# Designing an antibody against an AlpA family regulator

The target is an AlpA family transcriptional regulator from Micromonosporaceae.

Target sequence: MGLASAGMNNVVLVGAAEIRSWLRVSRQRAYQLISRDDFPEPYQVLRMGKVWDLAEVERWMRVHRPNDAGRVKP

Starting antibody Fv, numbered sequentially along each chain: VH: QVQLQQPGTELVNPGASLKMSCKTSGYTFTNYYIHWVKQTPGQGLEWIGAINPEGGGASYSQKFKGKATLTTDTSSSTAYMQLSSLTSEDSAVYYCARREVPKGDYWGQGTSVTVSS VL: QIVLTQSPSSLAVSVGEKVTLSCKSSQSLLLPFYNKNYLAWYQQKSGRSPKLLLHWASTRASGVPDRFTGSGSGTDFTLTISSVKAEDLAVYYCQQTYEHPRTFGGGTKLEIK

Structure prediction before any mutation:
Amino acid sequence: MGLASAGMNNVVLVGAAEIRSWLRVSRQRAYQLISRDDFPEPYQVLRMGKVWDLAEVERWMRVHRPNDAGRVKP
Amino acid sequence: QVQLQQPGTELVNPGASLKMSCKTSGYTFTNYYIHWVKQTPGQGLEWIGAINPEGGGASYSQKFKGKATLTTDTSSSTAYMQLSSLTSEDSAVYYCARREVPKGDYWGQGTSVTVSS
Amino acid sequence: QIVLTQSPSSLAVSVGEKVTLSCKSSQSLLLPFYNKNYLAWYQQKSGRSPKLLLHWASTRASGVPDRFTGSGSGTDFTLTISSVKAEDLAVYYCQQTYEHPRTFGGGTKLEIK
């Protein structure tokens, strides 16, 4: 467990760069994964791009990329 | 202003196919998924599926696989749902919706589909 | 798929009364590491599309009055309206956002005496 396990309904938001860093893939490959129909939908879109809820991204990675999921952190 | 516009009513024959639209405006179409929801008169809501306009990937409830097909047209900022082999059980109101968690959801007004004859 | 059971199916109350609506899930909607429950509440007035009231069980959407509160965790969830207004006449649905396919409860119809 690499994340705050005792938190409440806190929102920690992450962008594509964080996700790519955890997956250790090229920008093109990260885009392909983020574009999958089962990847979490964005929490919000900011001027700098899409942001996702960290909790949803980690859950997705534990299912689809279990070897990479331990790197997910705020 | 974010808007999702749907045709108000569709009257169709059994066995036909119907492709209905969800025309969006007021935001960048490819930034958010479009969800589709069925509501039968006097019954609850059923989630049909969702489509990611970035890349066109769609997911479906098992009940609607083979019945519904979700597509998008990025150039017109429009999402589509096609219903095939229509029966009276397909008579319902169909909504499209876009979620934005901090602000809530944006929903179309719904398309009322009646399958007759 | 996850089944949501709402109760009661309908009720009628007077303006100013406290209302408690139940939603029970066939499996836990809790993501334990984050203590986050993937349950939303919707309000639907006759002839209108649904409106999101709450997400993550207890977080109000923008513009939703504070008389609407959500509570519960895991499999048992509650929507409370602390002092009902005439405008609260609607059907209330819960929805799980834990997994695909998303599923809704059967709804609770709230009537005003």
């Amino acid at each position: 467990m690499g994340l705050a396990s005792a938190g409440m309904n806190n929102v920690v938001l992450v962008g594509a760069a964080e996700i790519r860093s955890w997956l250790r893939v090229s920008r093109q490959r990260a885009y392909q994964l983020i574009s999958r129909d089962d990847f979490p939908e964005p929490y919000q879109v900011l001027r700098m791009g899409k942001v996702w809820d960290l909790a949803e991204v980690e859950r997705w990675m534990r299912v689809h990329r279990p070897n990479d999921a331990g790197r997910v952190k705020p | 202003q974010v808007q999702l516009q749907q045709p108000g009513t569709e009257l169709v024959n059994p066995g036909a196919s119907l492709k209905m639209s969800c025309k969006t405006s007021g935001y960048t179409f490819t930034n958010y998924y479009i969800h589709w929801v069925k509501q039968t008169p006097g019954q609850g809501l059923e989630w049909i599926g969702a489509i990611n306009p970035e890349g066109g990937g769609a997911s479906y409830s098992q009940k609607f696989k083979g019945k519904a097909t979700l597509t998008t047209d990025t150039s017109s900022s429009t999402a589509y749902m096609q219903l095939s082999s229509l029966t009276s059980e397909d008579s319902a109101v169909y909504y499209c919706a876009r979620r934005e968690v901090p602000k809530g959801d944006y929903w179309g007004q719904g398309t009322s589909v009646t399958v007759s004859s | 798929q996850i089944v949501l059971t709402q109760s009661p199916s309908s009720l009628a109350v007077s303006v100013g009364e406290k209302v408690t609506l139940s939603c029970k899930s066939s499996q836990s909607l809790l993501l334990p590491f984050y203590n986050k429950n993937y349950l939303a509440w919707y309000q639907q007035k006759s002839g209108r599309s649904p409106k999101l009231l709450l997400h993550w069980a207890s977080t109000r959407a923008s513009g939703v009055p504070d008389r609407f509160t959500g509570s519960g965790s895991g499999t048992d969830f509650t929507l409370t309206i602390s002092s009902v207004k005439a405008e609260d006449l609607a059907v209330y649905y819960c929805q799980q956002t834990y997994e695909h396919p998303r599923t809704f409860g059967g709804g609770t119809k709230l009537e005003i005496k």

All structures and binding outcomes here come from computation, and none has been measured.

## The heavy-chain loops and the edge of CDR-L1

What happens with heavy-chain E100→T + P102→D in CDR-H3 + light-chain Y34→E in CDR-L1?

Result: The variant is predicted to impair binding. In the starting design, the proline rests against target Y43 and Q44, which heavy-chain E100 only grazes, and the tyrosine hydrogen-bonds to target E58. A glutamate there might repel E58, but the variant cannot be placed reliably, and no mutation can be singled out.

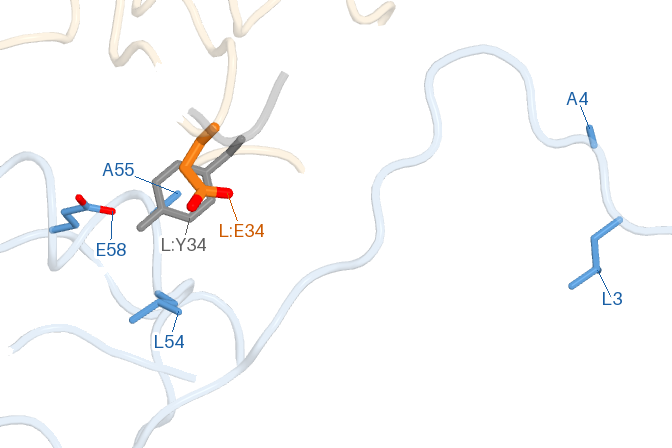
Light-chain Y34→E, with the old side chain gray, the new one orange, and target L3, A4, L54, A55 and E58 blue. Only one of the repeated predictions is pictured each time, with dashes for its possible hydrogen bonds; some don't hold up in repeat predictions, and the text doesn't count them.

How does heavy-chain T30→E + S59→H + E100→G fare, with a mutation in each heavy-chain loop?

Result: These mutations are also predicted to impair binding. The T30 backbone originally hydrogen-bonds to target K50, while the other two positions hardly reach the target. With no dependable model of the new complex, the cause stays open.

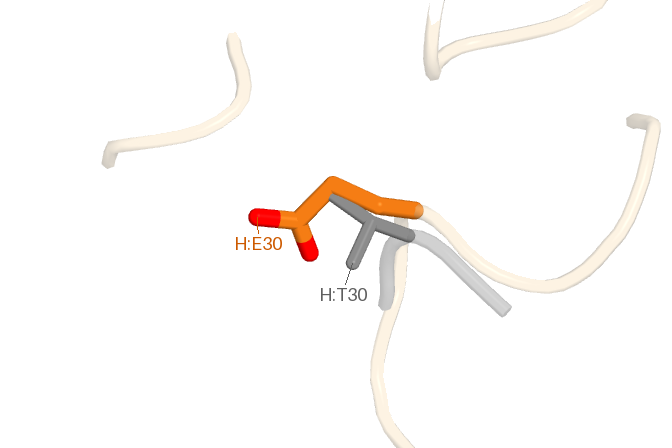
Heavy-chain T30→E, with no target residue near enough to draw.

What does adding one hydroxyl do, through heavy-chain A58→S in CDR-H2?

Result: It is predicted to impair binding, so the starting design remains the current lead. The alanine only brushes target D37, and the variant's placement is uncertain, so contacts do not explain the loss.

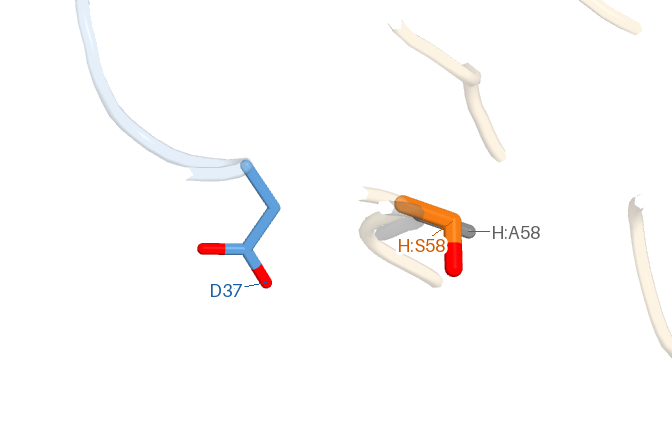
Heavy-chain A58→S beside target D37.

## Around target D37 and D53

What follows from heavy-chain G57→S in CDR-H2 + light-chain K36→R + Y38→F in CDR-L1?

Result: This variant is predicted to improve binding and becomes the current lead. Where glycine scarcely met the target, serine lies against R36 and hydrogen-bonds to the backbone and side chain of D37. Nearby heavy-chain S59 also gains bonds to D37.

On the light chain, arginine keeps lysine's salt bridge to target D53, gives up a bond to the N10 backbone and touches A55. Phenylalanine covers target A55, E56 and R59, where tyrosine met only E56. Either patch could supply the gain.

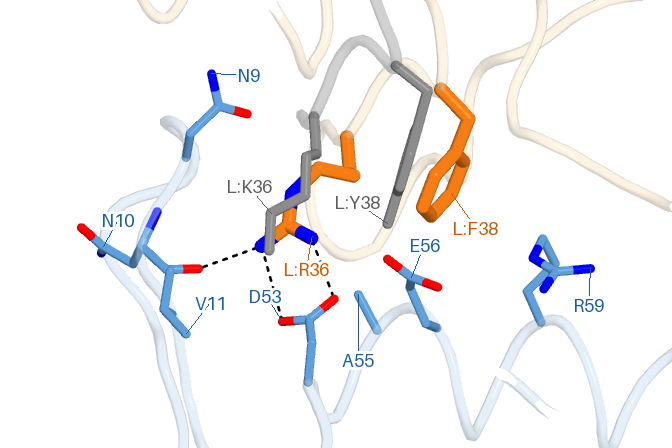
Light-chain K36→R + Y38→F among target N9, N10, V11, D53, A55, E56 and R59.

What if that ring becomes an amide, with light-chain F38→Q?

Result: The mutation is predicted to impair binding. Glutamine hydrogen-bonds to target E56 but loses the ring's packing across A55, E56 and R59. Covering this helix face seems to be worth more than a polar bond that must compete with water.

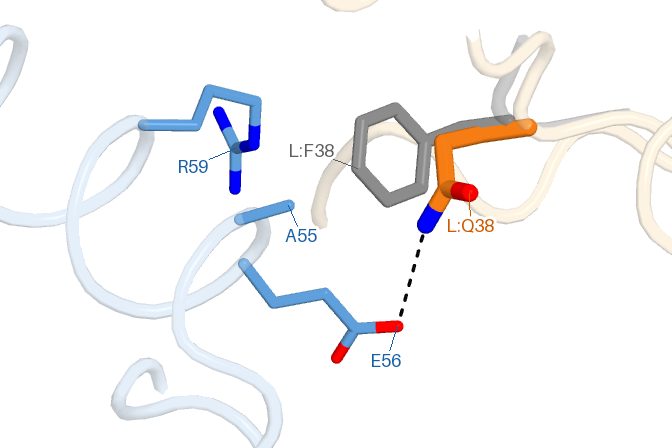
Light-chain F38→Q facing target A55, E56 and R59.

## CDR-H2 and its neighbouring loops

Where does heavy-chain E54→Y in CDR-H2 + heavy-chain R99→Q in CDR-H3 + light-chain W56→A in CDR-L2 take the design?

Result: The combination is predicted to impair binding severely. In the current lead, the glutamate hydrogen-bonds to target Y31 and pairs with K50, the arginine touches target E41, and the tryptophan covers target V11. Removing these charges and a large ring could cost several interactions, though no trustworthy structure shows which.

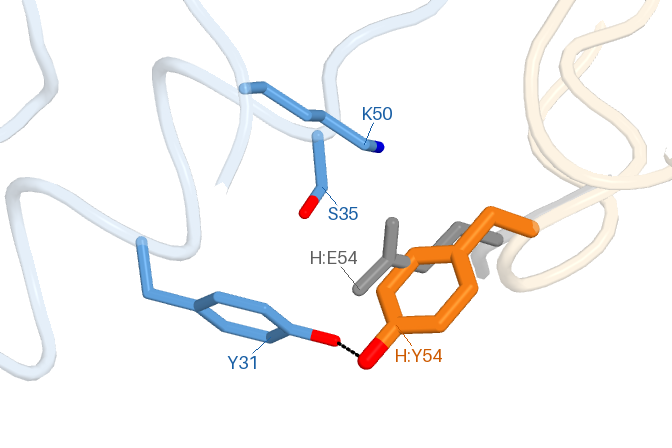
Heavy-chain E54→Y near target Y31, S35 and K50.

And what about heavy-chain N52→Y in CDR-H2 + light-chain E99→D + H100→Y in CDR-L3?

Result: This too is predicted to impair binding greatly. The asparagine and histidine hydrogen-bond to the target backbone at S35 and D37, respectively, while the glutamate merely skims target R59. Tyrosines may be too bulky for such close polar contacts, but the new arrangement is unresolved.

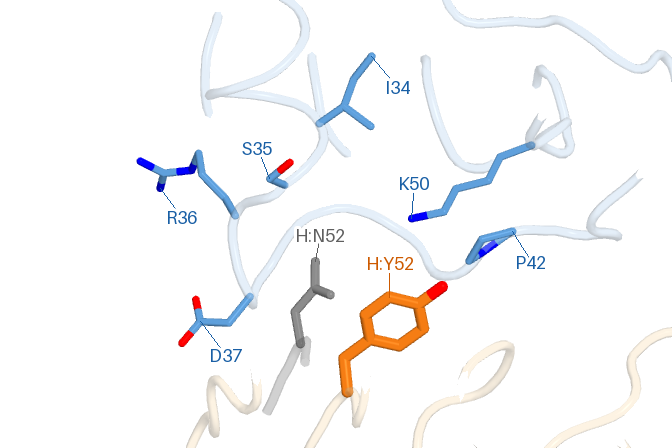
Heavy-chain N52→Y with target I34, S35, R36, D37, P42 and K50.

## The helix carrying target E58 and R59

What does light-chain E99→Y do on its own?

Result: Predicted binding is essentially unchanged, and the mutation is not kept. Glutamate hardly reaches target R59, and tyrosine finds no lasting partner. The position appears too peripheral for this change of charge and size to matter.

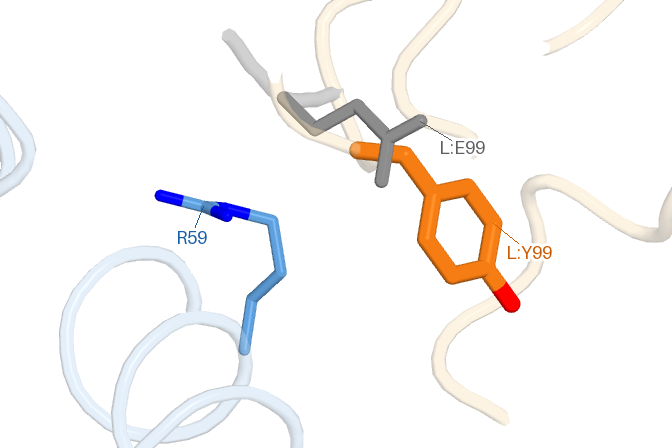
Light-chain E99→Y near target R59.

How does the design respond to light-chain F33→S in CDR-L1?

Result: Serine is predicted to improve binding and joins the current lead. Phenylalanine leaned on P74, the target's last residue, whereas serine hydrogen-bonds to target E58 in the helix. Light-chain L31 now meets E58 too, and light-chain R36 and W56 gain bonds to target N9. The smaller residue may let the light chain settle more closely.

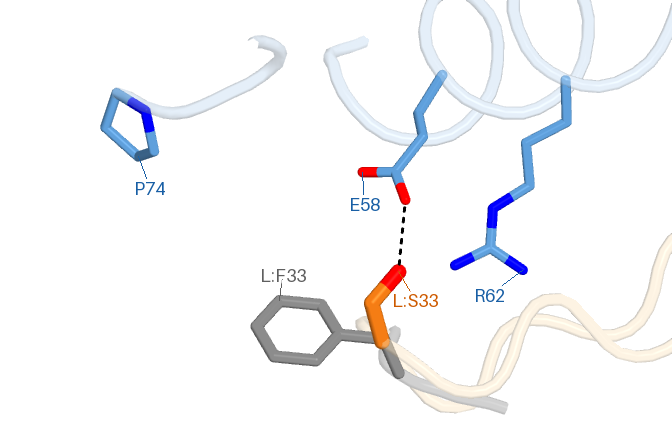
Light-chain F33→S with target E58, R62 and P74.

## CDR-H2 and CDR-L1

What comes of two threonines, heavy-chain S57→T + light-chain R36→T?

Result: Together they are predicted to impair binding sharply. The heavy-chain threonine keeps the bond to the target D37 backbone but loses the one to its side chain. The light-chain threonine still touches target A55, yet forfeits the D53 salt bridge and the bonds to N9 and N10. It probably lacks the necessary reach and charge, although both mutations may contribute.

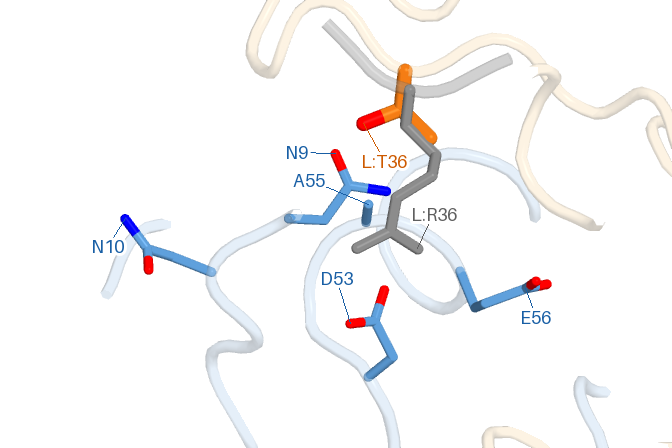
Light-chain R36→T among target N9, N10, D53, A55 and E56.

What happens when heavy-chain S59→V puts a nonpolar branch in CDR-H2?

Result: Valine is predicted to impair binding. Its backbone still bonds to target D37, but the hydroxyl's bond disappears, and heavy-chain S57 loses its hold on target R36 and D37. The branch seems to disturb the polar network around the aspartate.

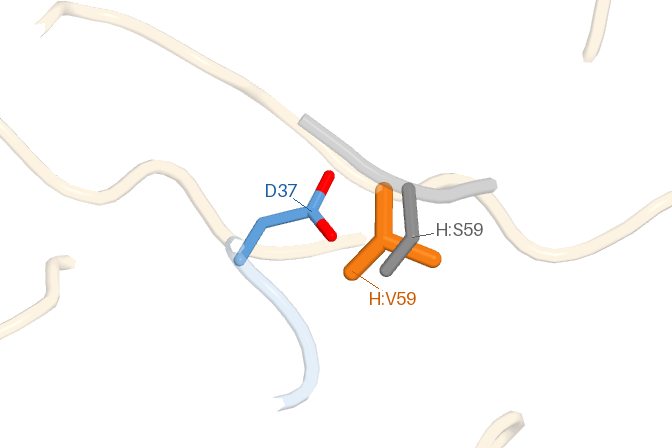
Heavy-chain S59→V beside target D37.

What is the effect of removing a side chain altogether, with light-chain S33→G?

Result: Binding is predicted to stay about level, and the current lead keeps serine. The hydrogen bond to target E58 goes, while the backbone of light-chain P32 gains one to target R62. Either the new bond compensates, or the earlier gain owed more to removing phenylalanine than to adding a hydroxyl.

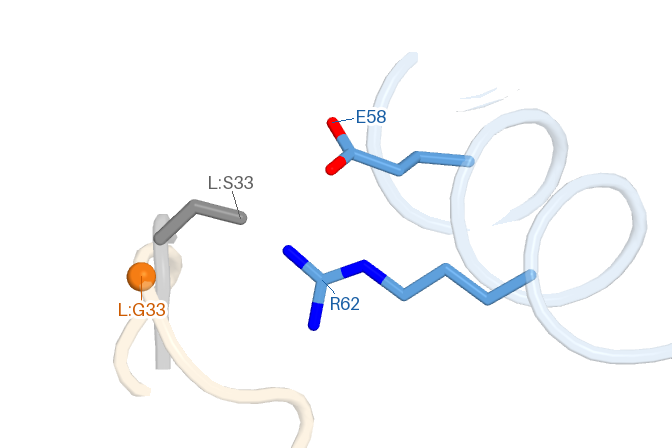
Light-chain S33→G near target E58 and R62.

How does heavy-chain A58→N + light-chain L31→N + S33→Y compare?

Result: The set is predicted to impair binding by a wide margin. In the current lead, the leucine spans target A55, E58, R59 and R62, the serine bonds to E58, and the alanine just reaches D37. Losing leucine's nonpolar surface or restoring a ring at light-chain position 33 could hurt, but the modelled complex is too uncertain to tell.

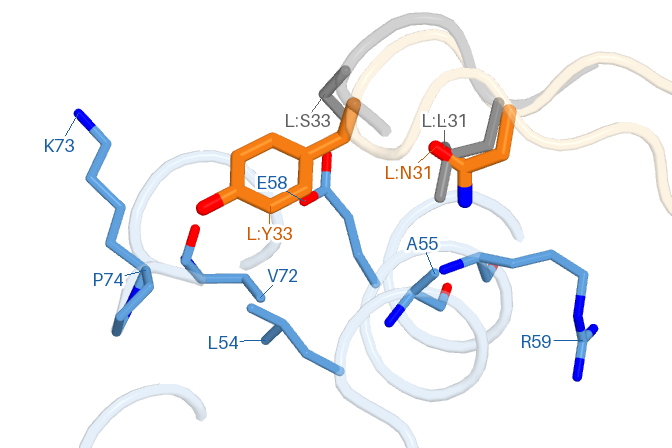
Light-chain L31→N + S33→Y, laid onto the earlier design's pose, with target L54, A55, E58, R59, V72, K73 and P74.

What if only a hydroxyl is removed, through heavy-chain S59→A?

Result: Alanine is predicted to impair binding. It touches target D37 without serine's hydrogen bonds, and light-chain H100 loses contact with target D38. Since alanine and valine both fall short, the missing hydroxyl is a likelier common cause than bulk.

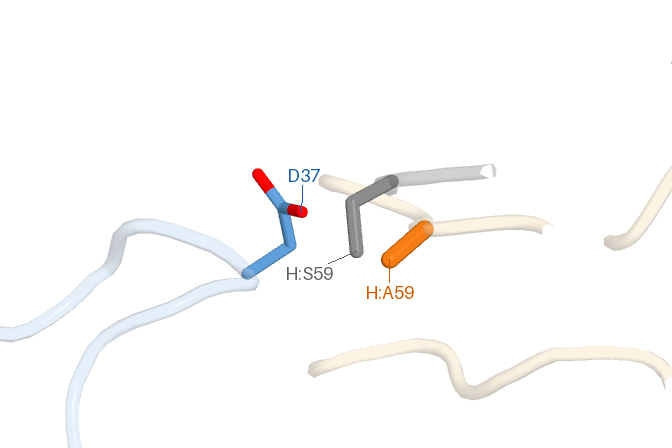
Heavy-chain S59→A next to target D37.

## Across the paired domains

What should we expect from heavy-chain S57→N + P102→E + light-chain Y98→Q, spanning CDR-H2, CDR-H3 and CDR-L3?

Result: The variant is predicted to impair binding. Asparagine bonds to the target S35 backbone in place of D37, and glutamate keeps little of proline's contact with target Y43. Glutamine still engages target R59, bonding through its side chain where tyrosine used its backbone. A looser hold on D37 or Y43 is a plausible cause.

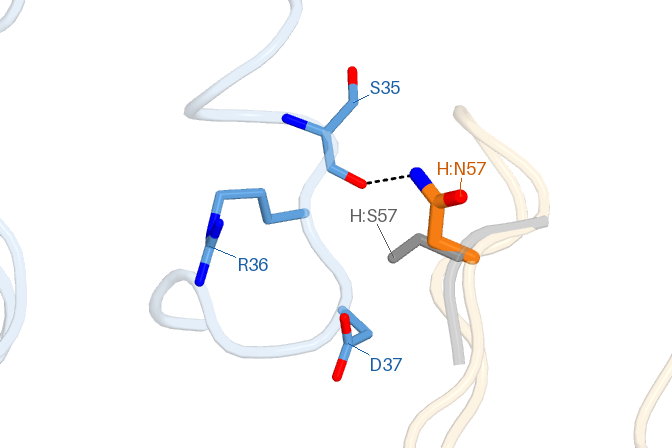
Heavy-chain S57→N with target S35, R36 and D37.

What happens on replacing two tyrosines, with heavy-chain Y33→T in CDR-H1 + light-chain Y34→L in CDR-L1?

Result: The pair is predicted to improve binding greatly, and both mutations enter the current lead. Threonine gives up tyrosine's bonds to the target backbone at R36 and F39 and only skims D37 and E41. Leucine keeps the packing against target L54 and A55 but drops the bond to E58.

Elsewhere, heavy-chain N31, Y32 and N52 gain packing against target K50, P42 and S35, respectively, while heavy-chain E54 loses its salt bridge. Smaller side chains may allow a snugger fit, but the contacts do not fully explain so large a gain, and neither mutation is tested alone.

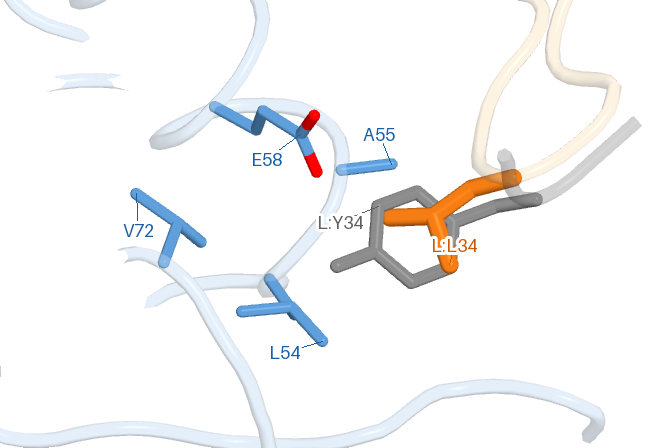
Light-chain Y34→L with target L54, A55, E58 and V72.

What does trimming CDR-H2 with heavy-chain I51→A do?

Result: Predicted binding hardly moves, and isoleucine stays. Both residues make only glancing contact with target D37, which suggests that this side chain adds little to the interface.

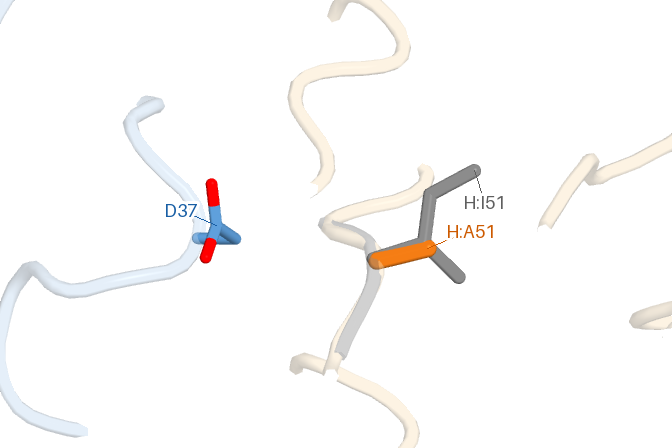
Heavy-chain I51→A near target D37.

## The whole interface

The best design carries heavy-chain Y33→T + G57→S + light-chain F33→S + Y34→L + K36→R + Y38→F. Together these are predicted to improve binding greatly over the start, with a confidently modelled interface.

Final sequence: VH: QVQLQQPGTELVNPGASLKMSCKTSGYTFTNYTIHWVKQTPGQGLEWIGAINPEGGSASYSQKFKGKATLTTDTSSSTAYMQLSSLTSEDSAVYYCARREVPKGDYWGQGTSVTVSS VL: QIVLTQSPSSLAVSVGEKVTLSCKSSQSLLLPSLNRNFLAWYQQKSGRSPKLLLHWASTRASGVPDRFTGSGSGTDFTLTISSVKAEDLAVYYCQQTYEHPRTFGGGTKLEIK

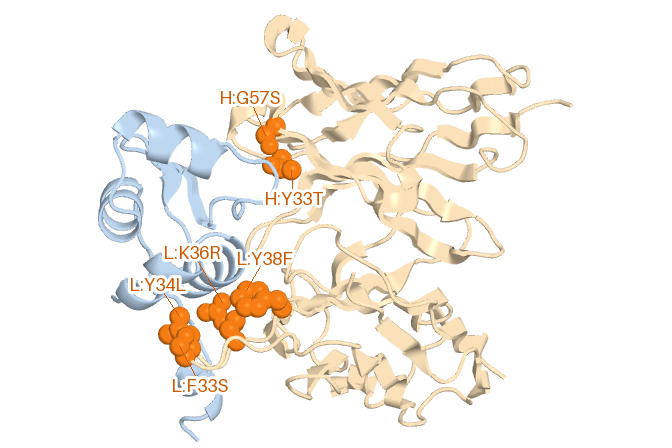
The final complex, with the target pale blue, the binder pale orange and the side chains that differ from the start as orange spheres.

So what does this target want? Around target D37, the predictions favor small hydrogen-bond donors, particularly serines at heavy-chain 57 and 59, with heavy-chain N52 and light-chain H100 alongside. Target D53 appears to suit a long, positive side chain such as light-chain R36. Heavy-chain H35 and light-chain R102 hold target E41, though neither is varied here.

Along the target helix from L54 to V63, the predictions favor nonpolar packing from light-chain L31, L34, F38 and Y98, with a small residue at light-chain 33. They also prefer heavy-chain T33 with light-chain L34 over the original tyrosines. Heavy-chain P102 supplies packing against target Y43.

The clearest things to avoid, each isolated by a single mutation, are alanine or valine at heavy-chain 59, serine at heavy-chain 58, phenylalanine at light-chain 33 and glutamine at light-chain 38. The predictions also disfavor tyrosines at heavy-chain 52 and 54 and light-chain 100, and threonine at light-chain 36, though that evidence comes only from combined mutations.